# Editing an antibody Fv against a CdiA toxin EC869-like domain

Target, a CdiA toxin EC869-like domain-containing protein from Micromonosporaceae: MDEMGLKGMPAPNNPTIDAFDPVTGTATSIKTKALHEGFYNGKALQTELRRDVRKLERYEGKTFGDAVINKDDIRHRQLIVGIPSGTVSNEQYAAMVDGYRYGLKRQVDVIYVIVK

Starting Fv: VH: QVQLTESGPGLVAPSQSLSITCTVSGFSLSASLGHWVRQPPGKGLEWLVVILTRGYAAYNSALKSRLSISKDNSKSQVFLKMNSLQTDDTAMYYCARWSYRMYWGQGTTLTVSS VL: DIELTQSPATLSVTPGDSVSLSCRASQSVYIFLHWYQQKSHESPRLLIKYEDNLESGIPSRFSGSGSGTDFTLSINSVETEDFGMYFCQQNLILETTFGGGTKLEIK

The two are predicted to dock like this:
């Protein structure tokens, strides 16, 4: 279990999305980035965030739980990125700004949640 | 369509506890960040608490000892509890949700008075 | 805590004027700064998210800019429906905060 309760939302077969809201047509992907573990410099974080955006951008639906999601059912795409560390470097913030802007150009809303 | 509706007691005596309910319709609680914000009469906005998609909550540090948040997914409801009320807790209380856009409830007024 | 200082506290203008409202953060919040409008007896309404991204349905006369610590909400040619309170908000960290507000009033 992660410290914030964001990581590890159960998802069968590691799917591209973690939640779908049929009323709003919102496909949500939730990722946790443990920046304090020393594996993330700014470039590595930027690369991962861009990859996460592209995966969600390219998601065209499939069976999710007991539901079938068609491409036309997807009206909004959002990526929620949880940052469990309270310490984030300037290079990591720059990567997060880049990830937001990359998503904006691809109609993926990136939302960061930074926990101290 | 997305709607948030706050409901609460309206008038409460000092030292008592507040419980305000936010009823959500039109989207999943698991796909959004939940906020509670208050506004004393004629004053600005004061953030109280945010609840994350998996239930982790972060509280305004000045109020943390008096606040708690919980939810009931089967009823699509989020509950804010505040203990040890004082007259300066009189305010409009809003629930709000951030998803692909921002949604606000209409607010509910709390008056703390003898 | 990250403090947001809004200025001026009150700005009196005639419809048709162009105005700028200021929000200064006690530390860099990068682009994680948002602007809200609140008219009398109404809930706040999000105008601008992430420094300069106009929320859907908000008129294009509203725009935002910033430098990480100093942010500006601009209104080109104020209309009568624009009078009210304006707040900035940061969400760089989970403990989000709001500025004290600027009142835009007719005069």
């Amino acid at each position: 279990m992660d410290e914030m309760g964001l990581k590890g939302m159960p998802a069968p077969n590691n799917p591209t999305i973690d939640a779908f809201d049929p009323v709003t047509g919102t496909a949500t992907s939730i990722k946790t980035k443990a920046l304090h573990e020393g594996f993330y410099n700014g470039k590595a974080l930027q690369t991962e965030l861009r990859r996460d955006v592209r995966k969600l951008e390219r998601y065209e639906g499939k069976t999710f739980g007991d539901a079938v999601i068609n491409k036309d059912d997807i009206r909004h795409r959002q990526l929620i990125v949880g940052i469990p560390s309270g310490t984030v470097s300037n290079e990591q913030y720059a990567a997060m700004v880049d990830g937001y802007r990359y998503g904006l150009k691809r109609q993926v809303d990136v939302i960061y949640v930074i926990v101290k | 369509q997305v709607q948030l509706t706050e409901s609460g007691p309206g008038l409460v005596a000092p030292s008592q506890s507040l419980s305000i309910t936010c009823t959500v319709s039109g989207f999943s609680l698991s796909a959004s960040l939940g906020h509670w914000v208050r506004q004393p009469p004629g004053k600005g906005l004061e953030w109280l608490v945010v609840i994350l998609t998996r239930g982790y909550a972060a509280y305004n540090s000045a109020l943390k000892s008096r606040l708690s948040i919980s939810k009931d997914n089967s009823k699509s409801q989020v509950f804010l509890k505040m203990n040890s009320l004082q007259t300066d807790d009189t305010a409009m209380y809003y629930c709000a949700r951030w998803s692909y856009r921002m949604y606000w409830g209409q607010g509910t007024t709390l008056t703390v008075s003898s | 805590d990250i403090e947001l200082t809004q200025s001026p506290a009150t700005l009196s203008v005639t419809p048709g004027d162009s105005v700028s409202l200021s929000c200064r953060a006690s530390q860099s919040v990068y682009i994680f700064l948002h602007w809200y409008q609140q008219k009398s007896h109404e809930s706040p309404r999000l105008l601008i998210k992430y420094e300069d991204n106009l929320e859907s349905g908000i008129p294009s006369r509203f725009s935002g800019s910033g430098s990480g610590t100093d942010f500006t909400l601009s209104i080109n040619s104020v209309e009568t429906e624009d009078f009210g309170m304006y707040f900035c908000q940061q969400n760089l960290i989970l403990e989000t905060t709001f500025g004290g507000g600027t009142k835009l009033e007719i005069k």

The site spanned a set of strands and a neighboring helical face. VH lay mainly over the strands and adjoining loops, while VL met the helical face and the strand ending near the C-terminus. Binder residues are marked VH or VL and numbered sequentially along each chain; unmarked residues belong to the target.

All structures and binding effects here were computed, not measured. Each variant was built on the reference, the best design up to that point, and compared with it.

## 1. VH Leu33→Met / VL Leu94→Tyr

VH Leu33 rested on Val113. VL Leu94 touched Val113 and Val115 and shared a backbone hydrogen bond with Ile114. The double mutant was predicted to bind about as well as the reference, which stayed in place. The methionine additionally reached Ile80 and Ile111, whereas the tyrosine only grazed Ile114, so gains and losses may have cancelled.

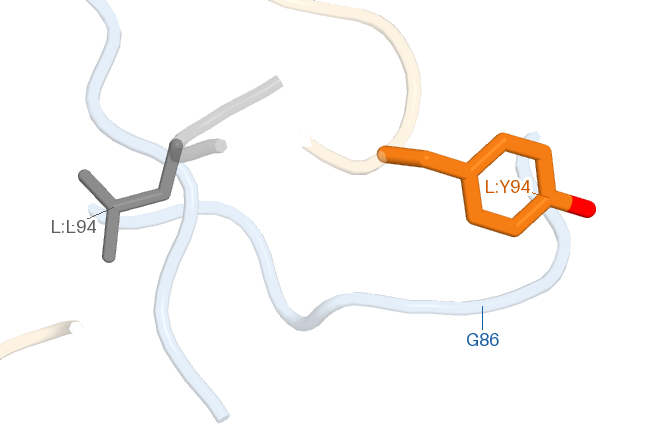
VL Leu94→Tyr near Gly86, old binder overlaid on the new pose, with the old side chain gray, the new orange and target residues blue. Only one of the repeated predictions is pictured each time, with dashes for its possible hydrogen bonds; the text counts only contacts that most of the models share.

## 2. VH Ser28→Thr / VH Ser99→Glu

VH Ser28 hydrogen-bonded through its backbone to Asp21, and VH Ser99 bonded to Gln78. The predicted consequence was greatly weakened binding. The threonine added contacts with Asp21 and Met9, but the glutamate lost Gln78 and lay against Ile111, which VH Trp98 no longer touched. A charge against that nonpolar side chain was a plausible culprit.

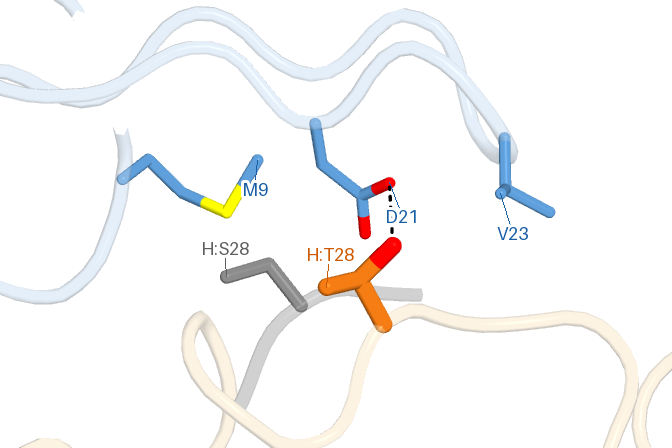
VH Ser28→Thr with Met9, Asp21 and Val23.

## 3. VH Phe27→Met / VH Leu52→Arg / VL Leu92→Gln

VH Phe27 touched Thr24, VH Leu52 touched Leu6 and Val113, and VL Leu92 touched Tyr93. With these edits, modelled binding got far worse, and no reliable pose emerged. Arginine would suit those hydrophobic partners poorly, though no single edit could be blamed.

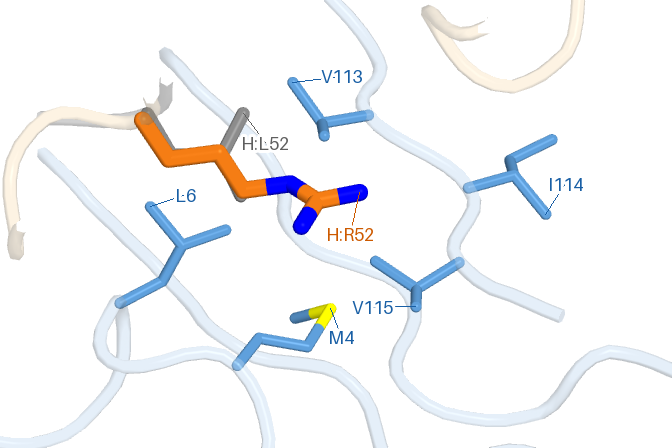
VH Leu52→Arg overlaid on the reference pose, with Leu6, Val113 and Val115.

## 4. VL Asn53→Leu

VL Asn53 hydrogen-bonded to Tyr100 and leaned on Leu104. Computed engagement of the target waned sharply, leaving the pose uncertain. Leucine is similar in size but has no polar side-chain group, suggesting that the hydrogen bond mattered.

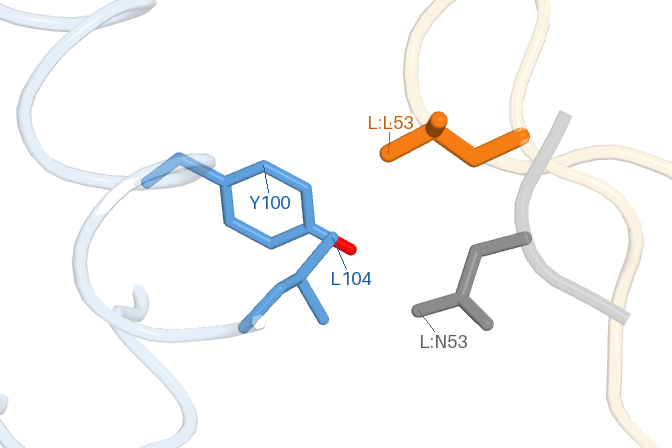
VL Asn53→Leu with Tyr100 and Leu104.

## 5. VL Ile31→Met

VL Ile31 sat against Val97 and Tyr100 on the helical face. The mutant was expected to bind far less avidly than the reference and could not be placed with confidence. Both side chains are hydrophobic, so the compact, branched shape of isoleucine probably counted.

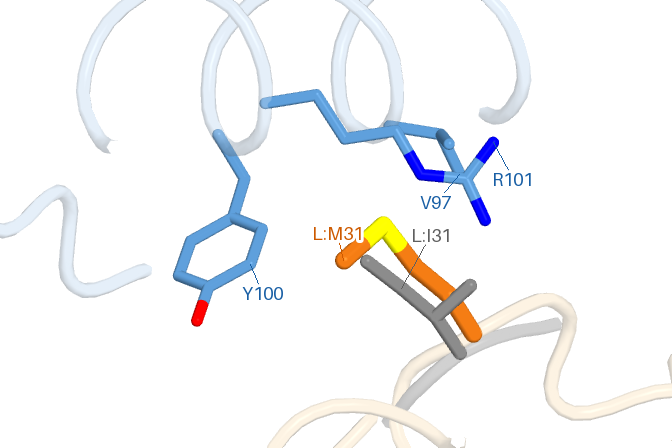
VL Ile31→Met with Val97, Tyr100 and Arg101.

## 6. VH Phe27→Tyr / VH Tyr100→Trp

VH Phe27 touched Thr24. VH Tyr100 covered Thr24, Thr26 and His76, with a backbone bond to Gln78. The computed consequence was strengthened binding, and this variant became the reference.

The tryptophan kept the backbone bond, packed against Thr26, His76 and Asp109, and hydrogen-bonded to Thr26. The new tyrosine only brushed Asp21, Val23 and Thr24, and VH Ser99 lost its bond to Gln78. A broad ring with a hydrogen-bond donor plausibly suited this polar patch, although the edits were not separated.

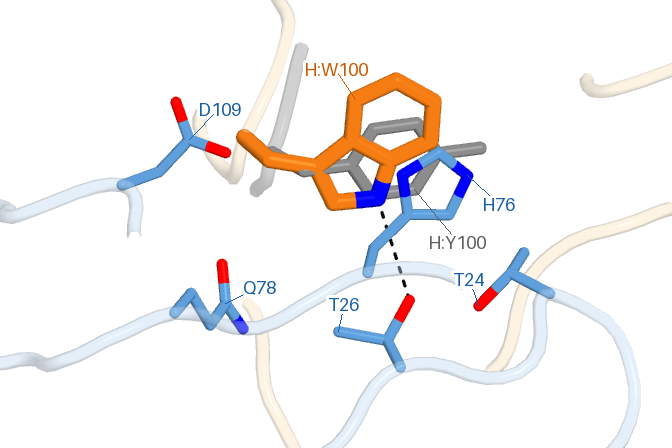
VH Tyr100→Trp with Thr24, Thr26, His76, Gln78 and Asp109.

## 7. VL Leu94→Gln

VL Leu94 now touched Val113 and retained its backbone bond with Ile114. With glutamine, predicted binding got better, and the edit was carried forward. The glutamine itself hardly met Ile114, so local contacts did not explain the gain. It may have come from resettling of VH: VH Leu33 reached Ile80, VH Tyr56 bonded to the Lys116 backbone, and VH Ser99 regained Gln78.

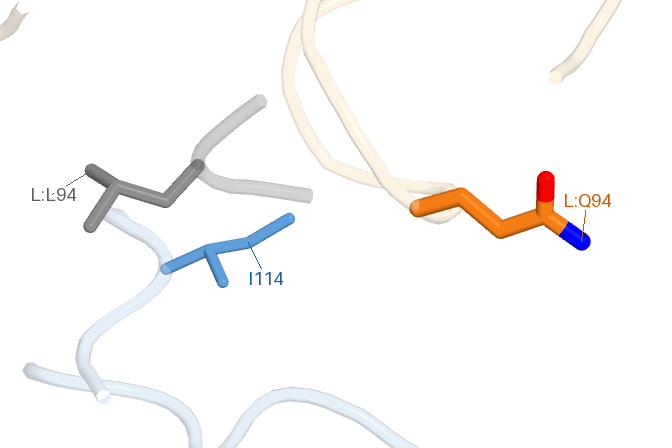
VL Leu94→Gln with Ile114, old binder overlaid on the new pose.

## 8. VH Tyr56→Leu / VH Arg101→His / VL Glu95→Pro

VH Tyr56 packed against Val115 and Lys116 and bonded to the latter's backbone; the other two residues had no lasting contacts. Modelled engagement fell steeply. The leucine lost hold of the target, the histidine stayed clear, and the proline grazed Lys116. VH Ser99 and VH Trp100 also lost their bonds to Gln78 and Thr26, respectively. Removing the aromatic ring was a likely contributor.

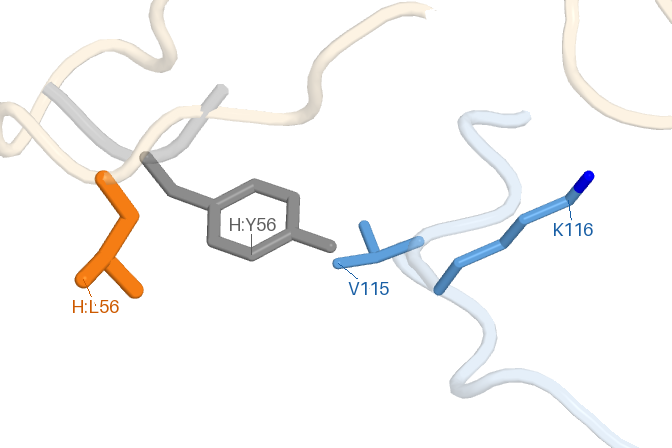
VH Tyr56→Leu with Val115 and Lys116.

## 9. VH Val50→Gln / VL Asp52→Pro / VL Asn91→Lys

VH Val50 rested on Val113. VL Asp52 lightly touched the target's Arg101, as VL Asn91 did Tyr112 and Ile114. The triple mutant was predicted to bind less avidly. The glutamine only skimmed Val113, and the other two made no stable contact. A new salt bridge from VL Lys49 to Asp109 apparently could not compensate.

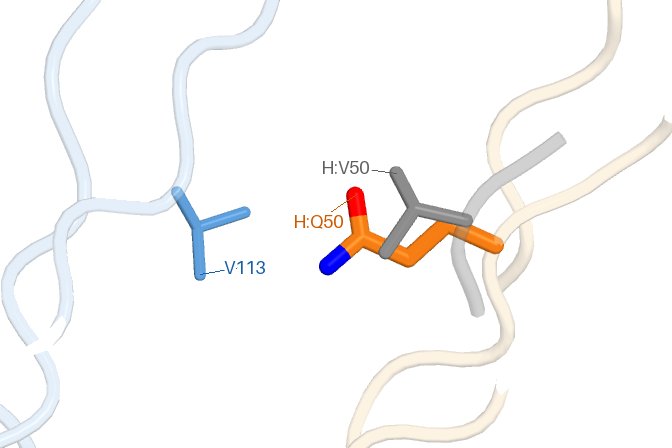
VH Val50→Gln with Val113.

## 10. VH Ser30→Asn / VH Tyr56→Trp

VH Ser30 grazed Ala19, and VH Tyr56 held Val115 and Lys116. The expected consequence was roughly preserved binding, so the reference stood. The asparagine remained peripheral, while the tryptophan spread over Thr32, Pro84 and Val115, and VH Ala57 formed a backbone bond with Lys116. Another large aromatic seemed an adequate substitute.

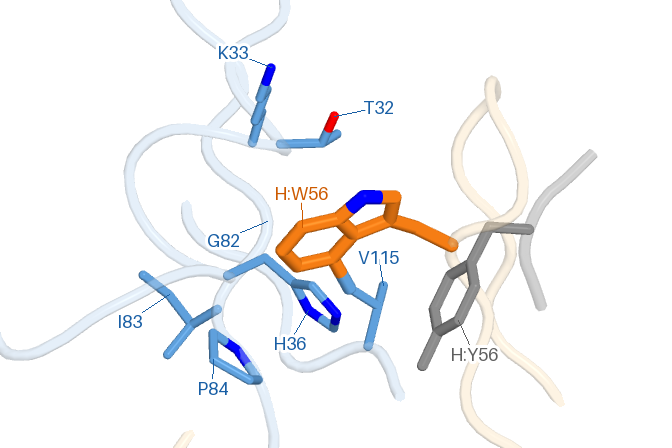
VH Tyr56→Trp with Thr32, Pro84 and Val115, old binder overlaid on the new pose.

## 11. VH Trp98→Leu

VH Trp98 lay against Ile111. With leucine, computed binding got much worse, and no dependable pose was found. The smaller side chain may have left a gap or failed to support CDR-H3.

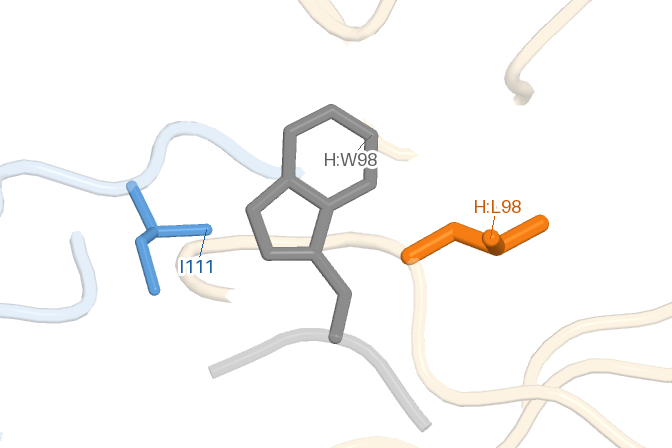
VH Trp98→Leu overlaid on the reference pose, with Ile111.

## 12. VH Ser28→Asn

VH Ser28 touched Asp21 and bonded to it through the backbone. Predicted engagement persisted essentially unchanged, and the edit was not kept. Asparagine added a side-chain bond to Asp21, as threonine had in variant 2. Such a bond may gain little if it merely replaces one to water.

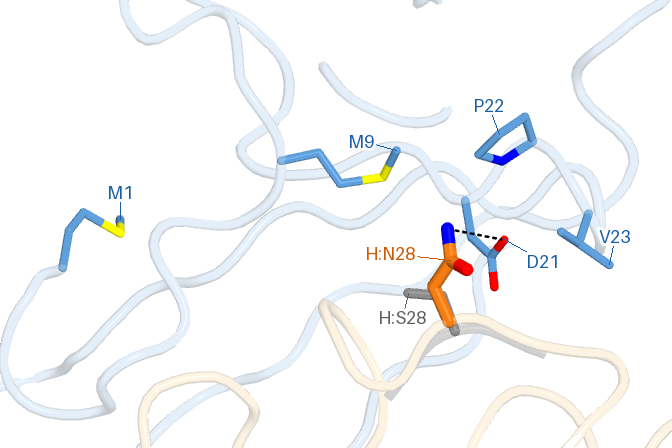
VH Ser28→Asn with Met9, Asp21, Pro22 and Val23.

## 13. VH Tyr56→Arg / VL Phe32→Asn

VH Tyr56 held Val115 and Lys116, and VL Phe32 nestled among Tyr93, Met96, Val97 and Tyr112. The mutant was expected to bind far less avidly, and its pose was unresolved. Either edit could have been responsible: arginine would bring positive charge toward Lys116, and asparagine would fill a hydrophobic cluster poorly.

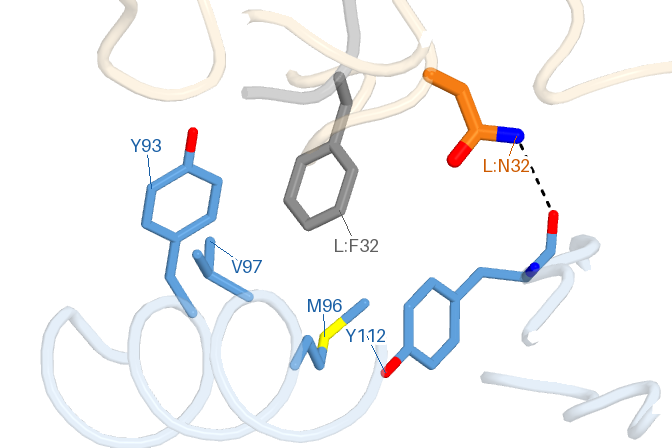
VL Phe32→Asn with Tyr93, Met96, Val97 and Tyr112.

## 14. VH Trp100→Asp / VL Phe32→Tyr / VL Tyr50→Trp

VH Trp100 covered Thr24, Thr26 and His76 and bonded to Thr26. VL Phe32 occupied its hydrophobic cluster, and VL Tyr50 packed against the target's Tyr100. The modelled consequence was severely weakened binding, without a trustworthy pose. Aspartate gave up a broad ring, and the enlarged VL aromatics may have been crowded, but these effects could not be separated.

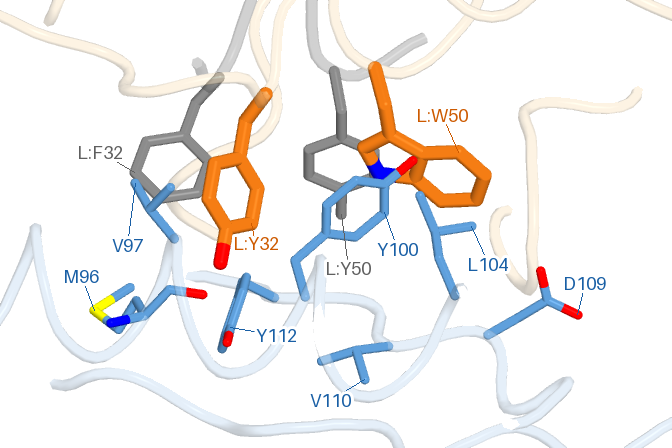
VL Phe32→Tyr / VL Tyr50→Trp overlaid on the reference pose, with target Met96, Val97, Tyr100 and Tyr112.

## 15. VL Asp52→Thr / VL Glu95→Tyr

VL Asp52 brushed the target's Arg101, and VL Glu95 had no lasting contact. With this pair, predicted binding got worse. Neither new residue engaged the target, so contacts explained little. Losing acidic groups in the vicinity of Arg101 and Lys116 was one possibility, consistent with variants 8 and 9.

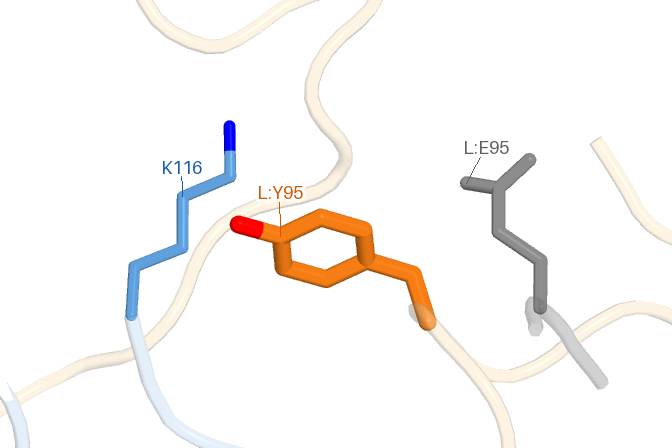
VL Glu95→Tyr with Lys116.

## 16. VH Gly26→Glu / VH Ala57→Asp / VH Ser99→Asn

VH Gly26 grazed Val23 and Thr24, VH Ala57 had no stable contact, and VH Ser99 bonded to Gln78. Computed engagement intensified, making this variant the reference.

The pose shifted. The asparagine bonded to Asp21, the aspartate made a backbone bond with Lys116, and the glutamate stayed free. VH Tyr27 gained Pro22, VH Leu33 gained Val113, and VH Leu52 gained Ile30, while VH Ser28 and VH Ala31 lost their backbone bonds. Unlike the glutamate of variant 2, a neutral amide at VH 99 can donate a hydrogen bond to Asp21. That may have helped, but credit belonged to the three edits together.

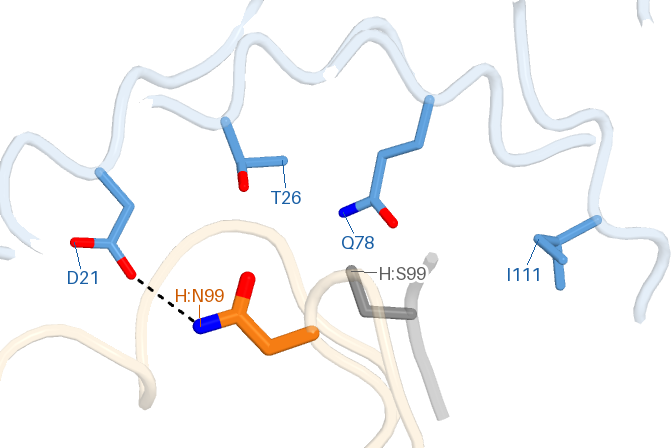
VH Ser99→Asn with Asp21, Thr26, Gln78 and Ile111.

## The final design and what the target favors

Variant 16 was the best overall, carrying VH Gly26→Glu / VH Phe27→Tyr / VH Ala57→Asp / VH Ser99→Asn / VH Tyr100→Trp / VL Leu94→Gln. It was predicted to bind far better than the start, with a confidently modelled interface.

Final Fv: VH: QVQLTESGPGLVAPSQSLSITCTVSEYSLSASLGHWVRQPPGKGLEWLVVILTRGYDAYNSALKSRLSISKDNSKSQVFLKMNSLQTDDTAMYYCARWNWRMYWGQGTTLTVSS VL: DIELTQSPATLSVTPGDSVSLSCRASQSVYIFLHWYQQKSHESPRLLIKYEDNLESGIPSRFSGSGSGTDFTLSINSVETEDFGMYFCQQNLIQETTFGGGTKLEIK

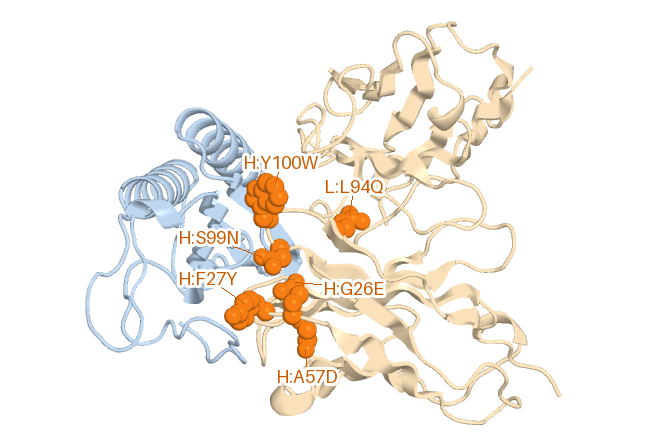
The final complex, target pale blue and binder pale orange, with side chains that differ from the start as orange spheres.

On the helical face, the predictions favored branched VL Ile31 against Val97 and Tyr100, and polar VL Asn53 bonding to Tyr100. On the strands, they favored bulky VH Trp98 over Ile111. Single edits supported each of these, as well as glutamine over leucine at VL 94.

Combined edits pointed less firmly to VL Phe32 in the cluster around Met96, VL Tyr50 on Tyr100, and aliphatic VH Val50 and VH Leu52 over Val113 and its neighbors. They also favored a large aromatic at VH 56 by Val115, tryptophan at VH 100 over Thr26 and His76, and a small neutral polar residue at VH 99.

The predictions argued against putting charged or polar groups on the hydrophobic patches, shrinking the contacting aromatics, and removing the acidic VL Asp52 and VL Glu95 together. They also cautioned against assuming that a similar side chain would fit or that an added hydrogen bond would help.